# An antibody Fv against a phage AdoMet methyltransferase domain

A valine on a short helix, flanked by leucines, was the landmark of this site. It belonged to a hydrophobic patch with acidic and basic residues around its rim. The target was an AdoMet_MTases domain containing protein from an uncultured Caudovirales phage, and the binder was an antibody Fv. Every structure and every verdict on binding here came from computation, with no experimental measurement behind it.

Target sequence: MKATKKAWKSATDNLRARQVQRQHTDDNRTAPNVLRDYKLHLQKCGFGESILDVGCGGQFLKTQIPSDVHYIGIDAFPIDGIDTLKLAIEDDESLVLSVDTVCCMAVLDNCRNFDKAIENIKQIAKKNIIILTGIDIEVDQYHTFKLQLEDFSERFKDWNQTHYEELTPKVWLLCYSR

Starting Fv: VH: QVQLQESGPGLVKPSETLSLTCTVSGGSISSNRSNWGWIRQPPGKGLEWIGSILRNGKTLYNPSLKSRVTISVDTSKNQFSLKMNSMTAADTAVYYCARFPPAPINLLSSGEPEDLGYWGQGTLVTVSS VL: QSALTQPPSVSGAPGQRVAISCTGSSATIGANIGVHWYQQLPRTAPKLLIYGNNQRPSGVPDRFSGSQSGTSASLVITGLQPEDEADYFCQSYDFNLKREVFGTGTKVTVL

Predicted complex (target, then binder):
């Protein structure tokens, strides 16, 4: 599954604009707490001693992990003022990285190349892969792909599924280990 | 234990192509989660990375050298190679093959990772007419 | 060019402590991807001395230690011995230059 570079950038810009608008129009207390309880998601899945945060945005995941866990945030479109590596997970250069756990928190349904992203994630992660993703969500100004659960099960056949949970309608937590 | 050995000519004429081969023993290029590549060191100077073969079979090259460098792998012989075109006197150096540690390697005290870096002995390549 | 800067030389008497700095950027050391250190004895290949900022491979004496803070890393040798006289290089990956980078190198002299 591939998107054009222009469509991919547009979806990313729209997601960032929506996130900024939500910060200005409502308190974070109105967002679904279960989706943003990354501490709980990490506990359910296990995370080891190092984490790669794919499509890290504002690095909210960093605030949810113990300070002694090694954190690396990557994003193709870094936010100014946040210490993020400018790197898309689909890039070959991502394979210089190796971590215990790769986290993809609400990112894979708006990546450029889903197959390449999964291929690289599986090569980077030594122990765990944690995915929070929309399933069966229509392609729109925020999403480059309509992903199904089968898209993940097909590509993770060589990994053990350790967690599999619909947290809210159409939003799933998927954990794999090896 | 993994060992690397460079082989190839020690003398190259200006404008000609350097061809070096690295033979790996005590481990497999294809079964390792490491990156493999070439580094050079001019006499009395620092180390310069030339390029690497990544775990997915793709190559990364030093952008300043990319136009004249090719790195390839032969998994059946457990070897990888360097070709560098248009050699000049400035290319005189010791050439090393190496297995590079990926980043980050385990930063806590649990076990050594299998992907620690190893270097060959190096081979001096002189570019002279 | 090197994205990692080291002092050209340091020296110490036997038994003393020496420290070697490696200064990078947010794209190298500040990316928190781990800094590796190599020892290069005269006319030999570099040998891995420290990996991932502060880890020692088997066989490396505990008088060698490493650390990272912000965009800089440090290698410390305590109880300096004559056999420690060598060149020392840091290594990281530079995500802006898209290449592996080595430090400029530091010659340690034992007096």
């Amino acid at each position: 599954m591939k998107a054009t570079k222009k469509a991919w950038k547009s979806a990313t810009d729209n997601l960032r604009a929506r996130q900024v608008q939500r910060q200005h129009t409502d308190d974070n207390r109105t967002a679904p707490n279960v989706l943003r309880d990354y501490k709980l998601h990490l506990q359910k899945c296990g995370f080891g001693e190092s984490i790669l945060d794919v499509g890290c945005g504002g690095q909210f995941l960093k605030t949810q992990i113990p300070s002694d866990v090694h954190y690396i945030g990557i994003d193709a479109f870094p936010i100014d003022g946040i210490d993020t590596l400018k790197l898309a997970i689909e890039d070959d250069e991502s394979l210089v990285l190796s971590v215990d756990t790769v986290c993809c928190m609400a990112v894979l349904d708006n990546c450029r190349n889903f197959d390449k992203a999964i291929e690289n994630i599986k090569q980077i992660a030594k122990k765990n892969i944690i995915i929070l993703t929309g399933i069966d969500i229509e392609v729109d100004q925020y999403h480059t792909f309509k992903l199904q659960l089968e898209d993940f099960s097909e590509r993770f056949k060589d990994w053990n599924q350790t967690h599999y949970e619909e947290l809210t309608p159409k939003v799933w937590l998927l954990c794999y280990s090896r | 234990q993994v060992q690397l050995q460079e082989s190839g000519p020690g003398l190259v004429k200006p404008s000609e192509t350097l061809s070096l081969t690295c033979t790996v023993s005590g481990g497999s290029i294809s079964s390792n989660r490491s990156n493999w590549g070439w580094i050079r060191q001019p006499p009395g100077k620092g180390l310069e990375w030339i390029g690497s073969i990544l775990r997915n079979g793709k190559t990364l090259y030093n952008p300043s050298l990319k136009s004249r460098v090719t790195i390839s792998v032969d998994t059946s012989k457990n070897q990888f190679s360097l070709k560098m075109n248009s050699m000049t006197a400035a290319d005189t150096a010791v050439y090393y093959c190496a297995r590079f540690p990926p980043a980050p390697i385990n930063l806590l005290s649990s076990g050594e990772p299998e992907d620690l870096g190893y270097w060959g002995q190096g081979t001096l390549v002189t570019v002279s007419s | 060019q090197s994205a990692l800067t080291q002092p050209p030389s340091v020296s110490g008497a036997p038994g003393q402590r020496v420290a070697i700095s490696c200064t990078g950027s947010s794209a190298t050391i500040g990316a928190n991807i781990g800094v590796h250190w190599y020892q290069q004895l005269p006319r030999t290949a570099p040998k891995l001395l420290i990996y991932g900022n502060n880890q020692r491979p088997s066989g490396v004496p505990d008088r060698f230690s490493g650390s990272q803070s912000g965009t800089s890393a440090s290698l410390v040798i305590t109880g300096l011995q004559p056999e420690d006289e060598a060149d020392y290089f840091c290594q990281s990956y530079d995500f802006n230059l898209k290449r592996e980078v080595f430090g400029t190198g530091t010659k340690v002299t034992v007096l």

Numbering runs sequentially along each chain and follows no antibody scheme. Binder residues are marked VH or VL. Each variant was compared with the parent sequence, meaning the best design up to that point.

In the starting model, VL CDR-L3 lay over target Leu85, Leu87, Val96 and Leu97. VH CDR-H2 met the helix carrying target Asp92, Glu93 and Leu95, while the long CDR-H3 reached toward target His70, Ser98 and Val99.

## The VH loops around the rim

VH K58R, in CDR-H2, left predicted binding about the same. The lysine had rested against target Asp92, and the arginine kept that contact and added a salt bridge. It also came near the positive charge of target Lys116, so attraction and repulsion may have cancelled. The parent sequence kept its lysine.

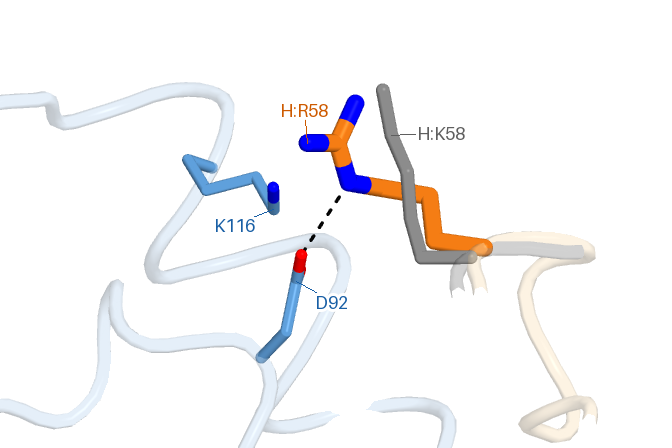
VH K58R with target Asp92 and Lys116, showing the old side chain in gray, the new one in orange and the target residues in blue. Each close-up shows one of several predicted models, with close polar atoms joined by dashes; only those that persist from model to model count as bonds in the text.

VH P113D, in CDR-H3, made no real difference to the prediction. Neither proline nor aspartate had a lasting contact with the target, so the added charge had no evident partner there. The mutation was not kept.

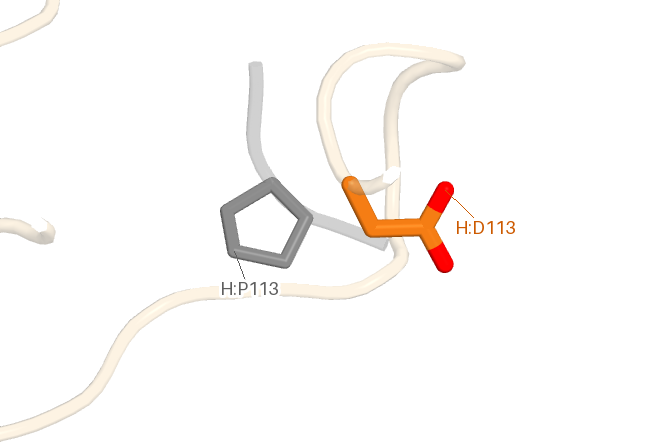
VH P113D, with the old binder laid onto the new pose and no target residue near enough to be drawn.

With VH R33H, in CDR-H1, the variant came out level with the parent sequence. The arginine had hydrogen-bonded to the backbone of target Gln123, but it also sat close to the like charge of target Arg178. Histidine only grazed target Ser98, Lys126 and Arg178. Losing the bond may have been offset by relief from repulsion, or neither mattered much. Arginine stayed.

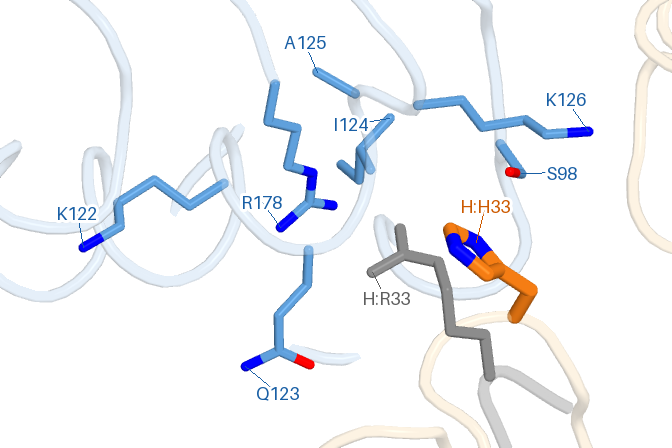
VH R33H beside target Ser98, Gln123, Lys126 and Arg178.

## CDR-L3 over the hydrophobic patch

VL Y93F was predicted to improve binding. The tyrosine had lain against target Val96, and the phenylalanine touched both Val96 and Glu93. Nearby, VL Ile33 gained a contact with target Leu97, while VH Lys58 ended up near the like charge of target Lys116.

The mutation removed only a hydroxyl, which had shown no hydrogen bond to the target. Burying such a group costs it its water partners, so a plain ring plausibly settled more easily against the valine. This variant became the parent sequence.

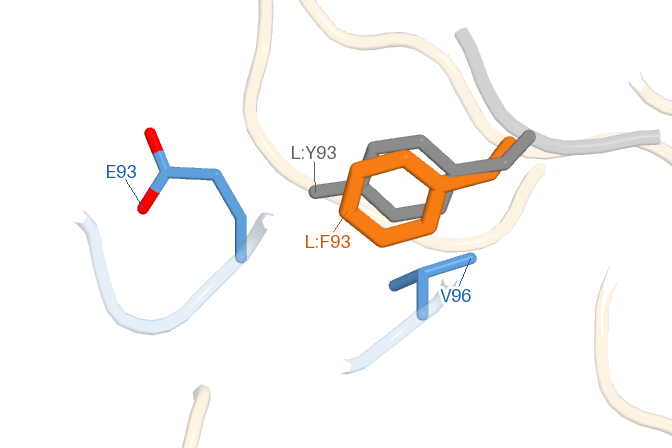
VL Y93F against target Glu93 and Val96.

VL F95Y, two positions along the same loop, came out far behind in the prediction. The phenylalanine had nestled among target Leu85, Leu87, Val96 and Leu97. With tyrosine, the complex could not be modelled with confidence, so no new contacts could be trusted. A likely reading is that this cluster of aliphatic side chains suited a nonpolar ring and offered neither room nor a partner for a hydroxyl. The mutation was discarded.

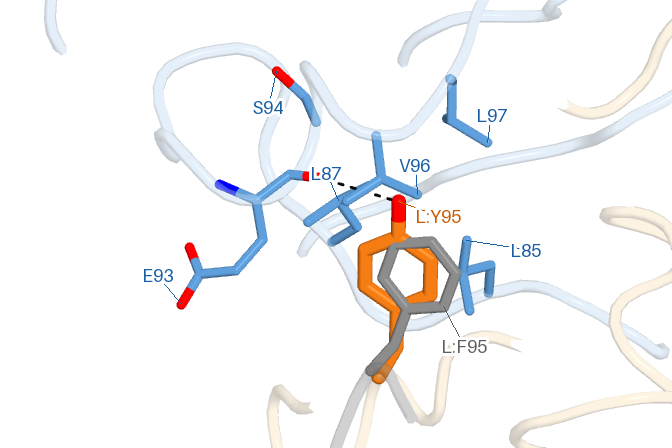
VL F95Y with target Leu85, Leu87, Val96 and Leu97.

## VH along the target helices and the Glu49 loop

Predicted binding hardly moved with VH L60M, in CDR-H2. Methionine leaned on target Glu93 as leucine had, although VH Lys58 lost its contact with target Asp92. Either nonpolar side chain could presumably cover the carbon stem of the glutamate, and neither could pair with its charge. Leucine was retained.

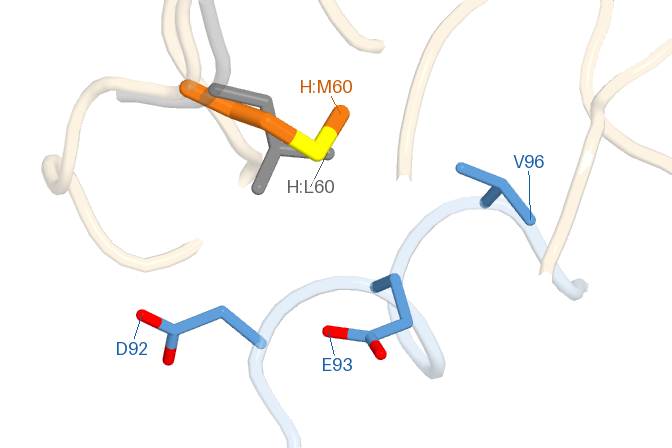
VH L60M next to target Asp92, Glu93 and Val96.

VH R33N, another substitution in CDR-H1, was also neutral in the prediction. The shorter asparagine made no persistent contact, giving up both the hydrogen bond to the target Gln123 backbone and the close approach to target Arg178. Taken with the histidine variant, this suggested that VH Arg33 contributed little on balance. The parent sequence was unchanged.

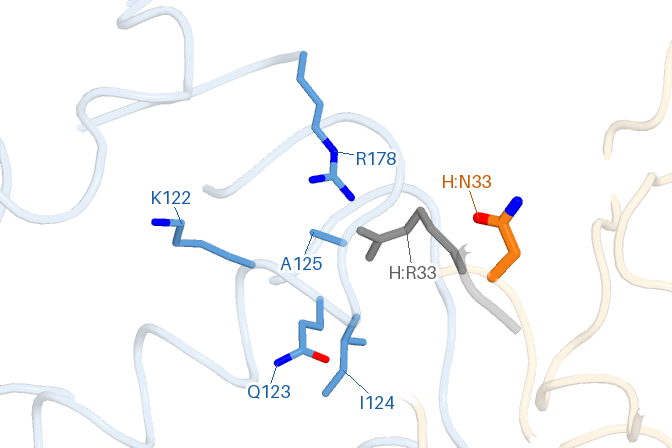
VH R33N near target Gln123, Ile124 and Arg178.

VH L108I, in CDR-H3, came out even with the parent sequence in the prediction. Both leucine and isoleucine rested on target Glu49, in a loop at the edge of the site. Moving the branch point changed the shape of the side chain but offered the acid nothing new chemically. It was not carried forward.

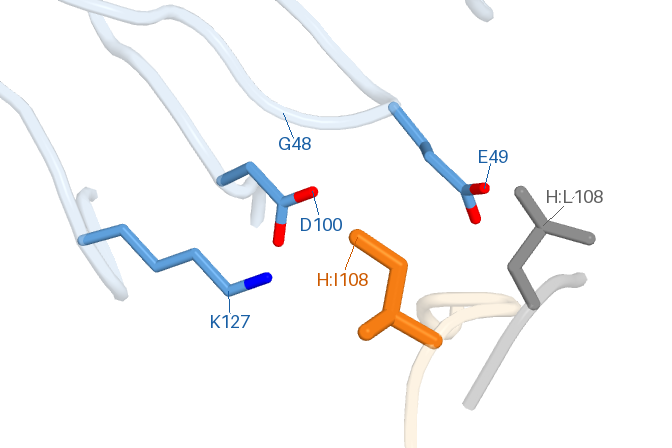
VH L108I with target Gly48, Glu49, Asp100 and Lys127.

At the same position, VH L108R came out ahead in the prediction. Arginine lay against target Glu49 just as leucine had, so the contacts alone did not explain the gain. Charge was a reasonable guess, since target Glu49 and Asp68 made this corner acidic. Arginine could keep the packing through its long stem while bringing a positive group that leucine and isoleucine lacked. The new parent sequence carried VL Y93F + VH L108R.

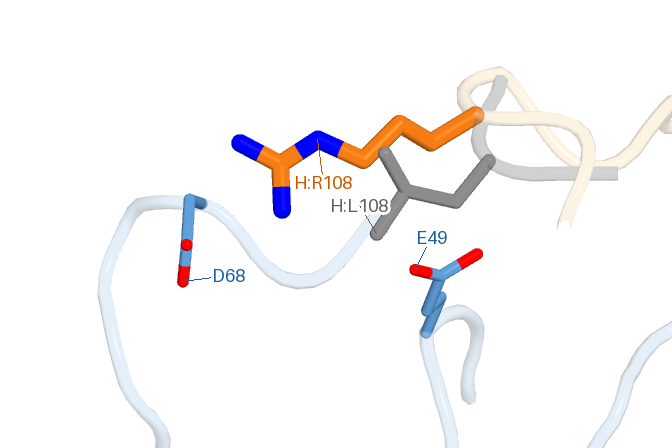
VH L108R near target Glu49 and Asp68.

VH L54H, in CDR-H2, was predicted neither to improve nor to impair binding. Leucine had touched target Asp92 and Leu95, whereas histidine touched Leu95 and Gln123, and its neighbours rearranged. VH Arg55 traded its hydrogen bonds to the backbone of target Leu95 and Leu97 for a bond to Gln123, and came close to the like charge of target Arg178. VH Lys58 took over from VH Asn56 against target Leu95. The loop apparently had another, roughly equivalent way to sit on this surface. Leucine remained in place.

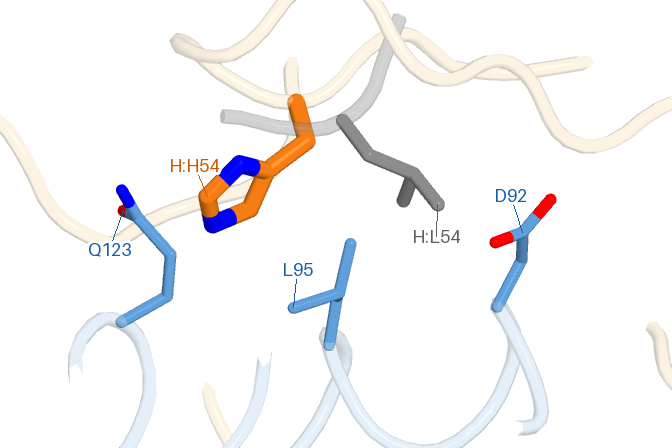
VH L54H among target Asp92, Leu95 and Gln123.

Next door, VH R55K gave essentially the same predicted binding as the parent sequence. Lysine reproduced the hydrogen bonds that arginine made to the backbone of target Leu95 and Leu97. Backbone carbonyls can accept a bond from either an ammonium or a guanidinium group, which probably explained why the two long donors were interchangeable. Arginine was kept.

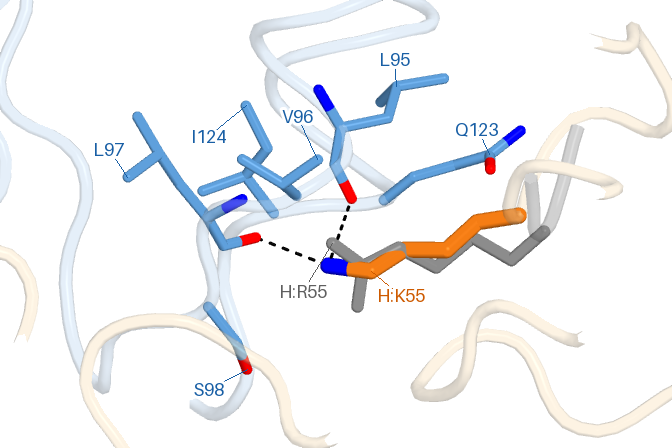
VH R55K with target Leu95, Val96, Leu97 and Gln123.

## VL against the target leucines

VL F95M, in CDR-L3, was predicted to impair binding severely. Where phenylalanine had spanned target Leu85, Leu87, Val96 and Leu97, methionine reached only Leu85. VL Phe93 also lost its contact with target Glu93, and VL Lys98 lost its salt bridge to that residue. On the other chain, VH Asn56 gained a hydrogen bond to target Asp92 and VH Lys58 was no longer close to target Lys116, but these did not make up the loss.

Methionine is nonpolar, so hydrophobicity alone seemed insufficient here. Together with the tyrosine result, this pointed to a need for a broad, rigid ring with no polar tip. Phenylalanine stayed in the parent sequence.

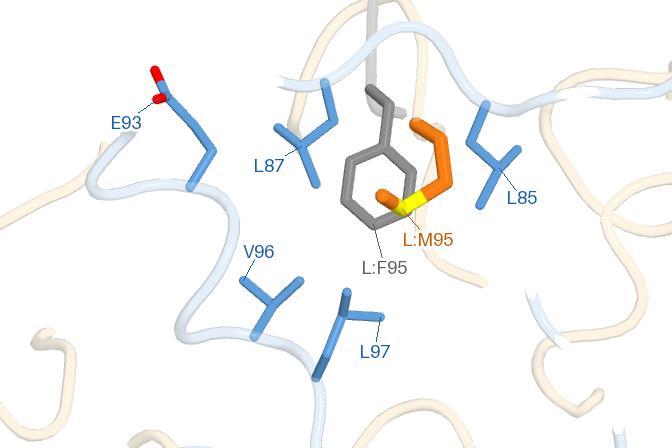
VL F95M with target Leu85, Leu87, Glu93, Val96 and Leu97.

VL I33M, in CDR-L1, came out behind in the prediction. Isoleucine had touched target Leu97, and the longer methionine extended to Ile72 and Leu85 as well. Elsewhere, however, VH Asn35 lost a hydrogen bond to the backbone of target Leu95, VL Phe93 lost its contact with target Glu93, and the salt bridge from VL Lys98 to Glu93 disappeared. The extra length may have nudged the Fv off its seat on the helix, so that wider local contact came at the expense of the whole interface. The mutation was dropped.

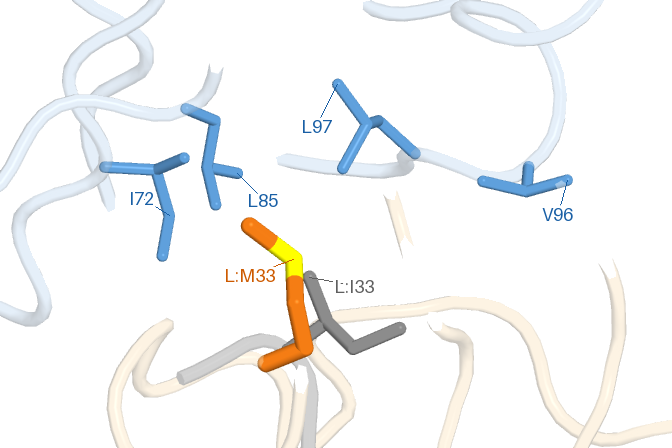
VL I33M against target Ile72, Leu85, Val96 and Leu97.

## CDR-H3 around His70 and Lys126

VH N106Y had no clear effect on predicted binding. Asparagine had only brushed target Lys126, while tyrosine lay against target His70. Aromatic rings can pack well on histidine, but this contact was perhaps too peripheral to add much. The parent sequence kept asparagine.

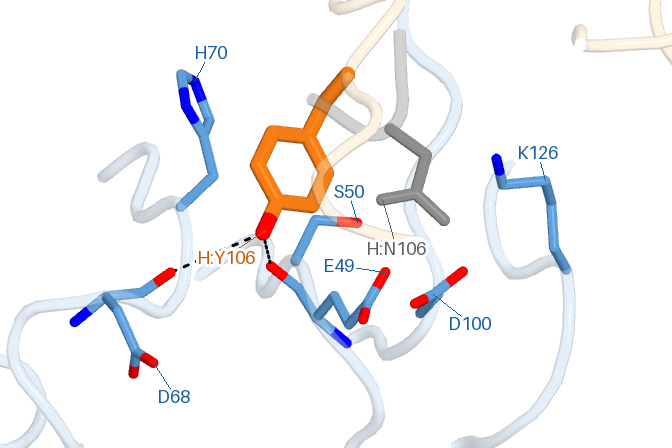
VH N106Y with target Glu49, Asp68, His70 and Lys126.

For VH P102N, earlier in the same loop, binding was predicted to improve. Proline had rested on target Ser98, whereas asparagine made only glancing contact with Ser98 and Lys126. The gains appeared at other positions. VH Pro104 came against target Lys126, the backbone of VH Arg108 hydrogen-bonded to target Glu49, and VH Arg55 packed against target Gln123. VH Lys58 was also no longer near target Lys116.

Because the asparagine itself did so little at the interface, the benefit was probably indirect. Proline restricts the backbone, and replacing it may have let CDR-H3 fit the surface better. The mutation was kept.

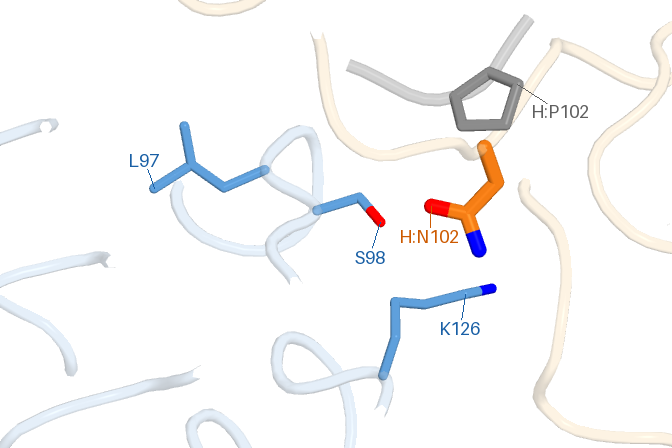
VH P102N near target Leu97, Ser98 and Lys126.

## The resulting complex

The best design overall carried VL Y93F + VH L108R + VH P102N. It came out far ahead of the starting Fv in the prediction, and its interface was modelled with confidence.

Final Fv: VH: QVQLQESGPGLVKPSETLSLTCTVSGGSISSNRSNWGWIRQPPGKGLEWIGSILRNGKTLYNPSLKSRVTISVDTSKNQFSLKMNSMTAADTAVYYCARFPNAPINLRSSGEPEDLGYWGQGTLVTVSS VL: QSALTQPPSVSGAPGQRVAISCTGSSATIGANIGVHWYQQLPRTAPKLLIYGNNQRPSGVPDRFSGSQSGTSASLVITGLQPEDEADYFCQSFDFNLKREVFGTGTKVTVL

In this model, VH Arg108 formed salt bridges with target Glu49 and Asp68, consistent with the charge explanation for that mutation. VH Ser109 also hydrogen-bonded to target Glu49, and VH Asp115 paired with target Lys126. VL Phe95 sat against target Leu85, Leu87 and Val96, with VL Ile33 covering target Leu97.

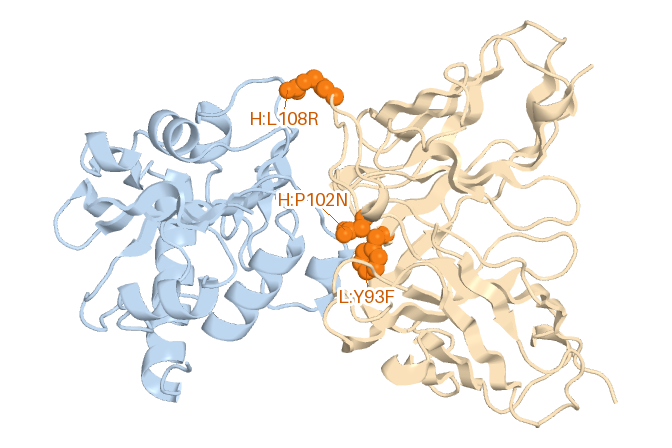
The whole final complex, with the target in pale blue, the binder in pale orange and the side chains that differ from the start as orange spheres.

## What this target wants from a binder

Above all, the predictions favored closely fitted nonpolar side chains on target Leu85, Leu87, Val96 and Leu97. That meant phenylalanine at VL 95 and VL 93, and a compact isoleucine at VL 33. The things to avoid were a hydroxyl on either ring and methionine at VL 95 or VL 33. Both of those methionine variants also lost the salt bridge between VL Lys98 and target Glu93, so it looked worth preserving.

Along CDR-H3, the predictions favored arginine at VH 108, facing target Glu49 and Asp68, and asparagine over proline at VH 102. At VH 55, arginine and lysine served equally as donors to the target backbone. The substitutions tried at VH 33, 54, 58, 60, 106 and 113 changed little, even when they added a salt bridge or a ring contact. A new contact was best judged by what happened to the rest of the predicted interface.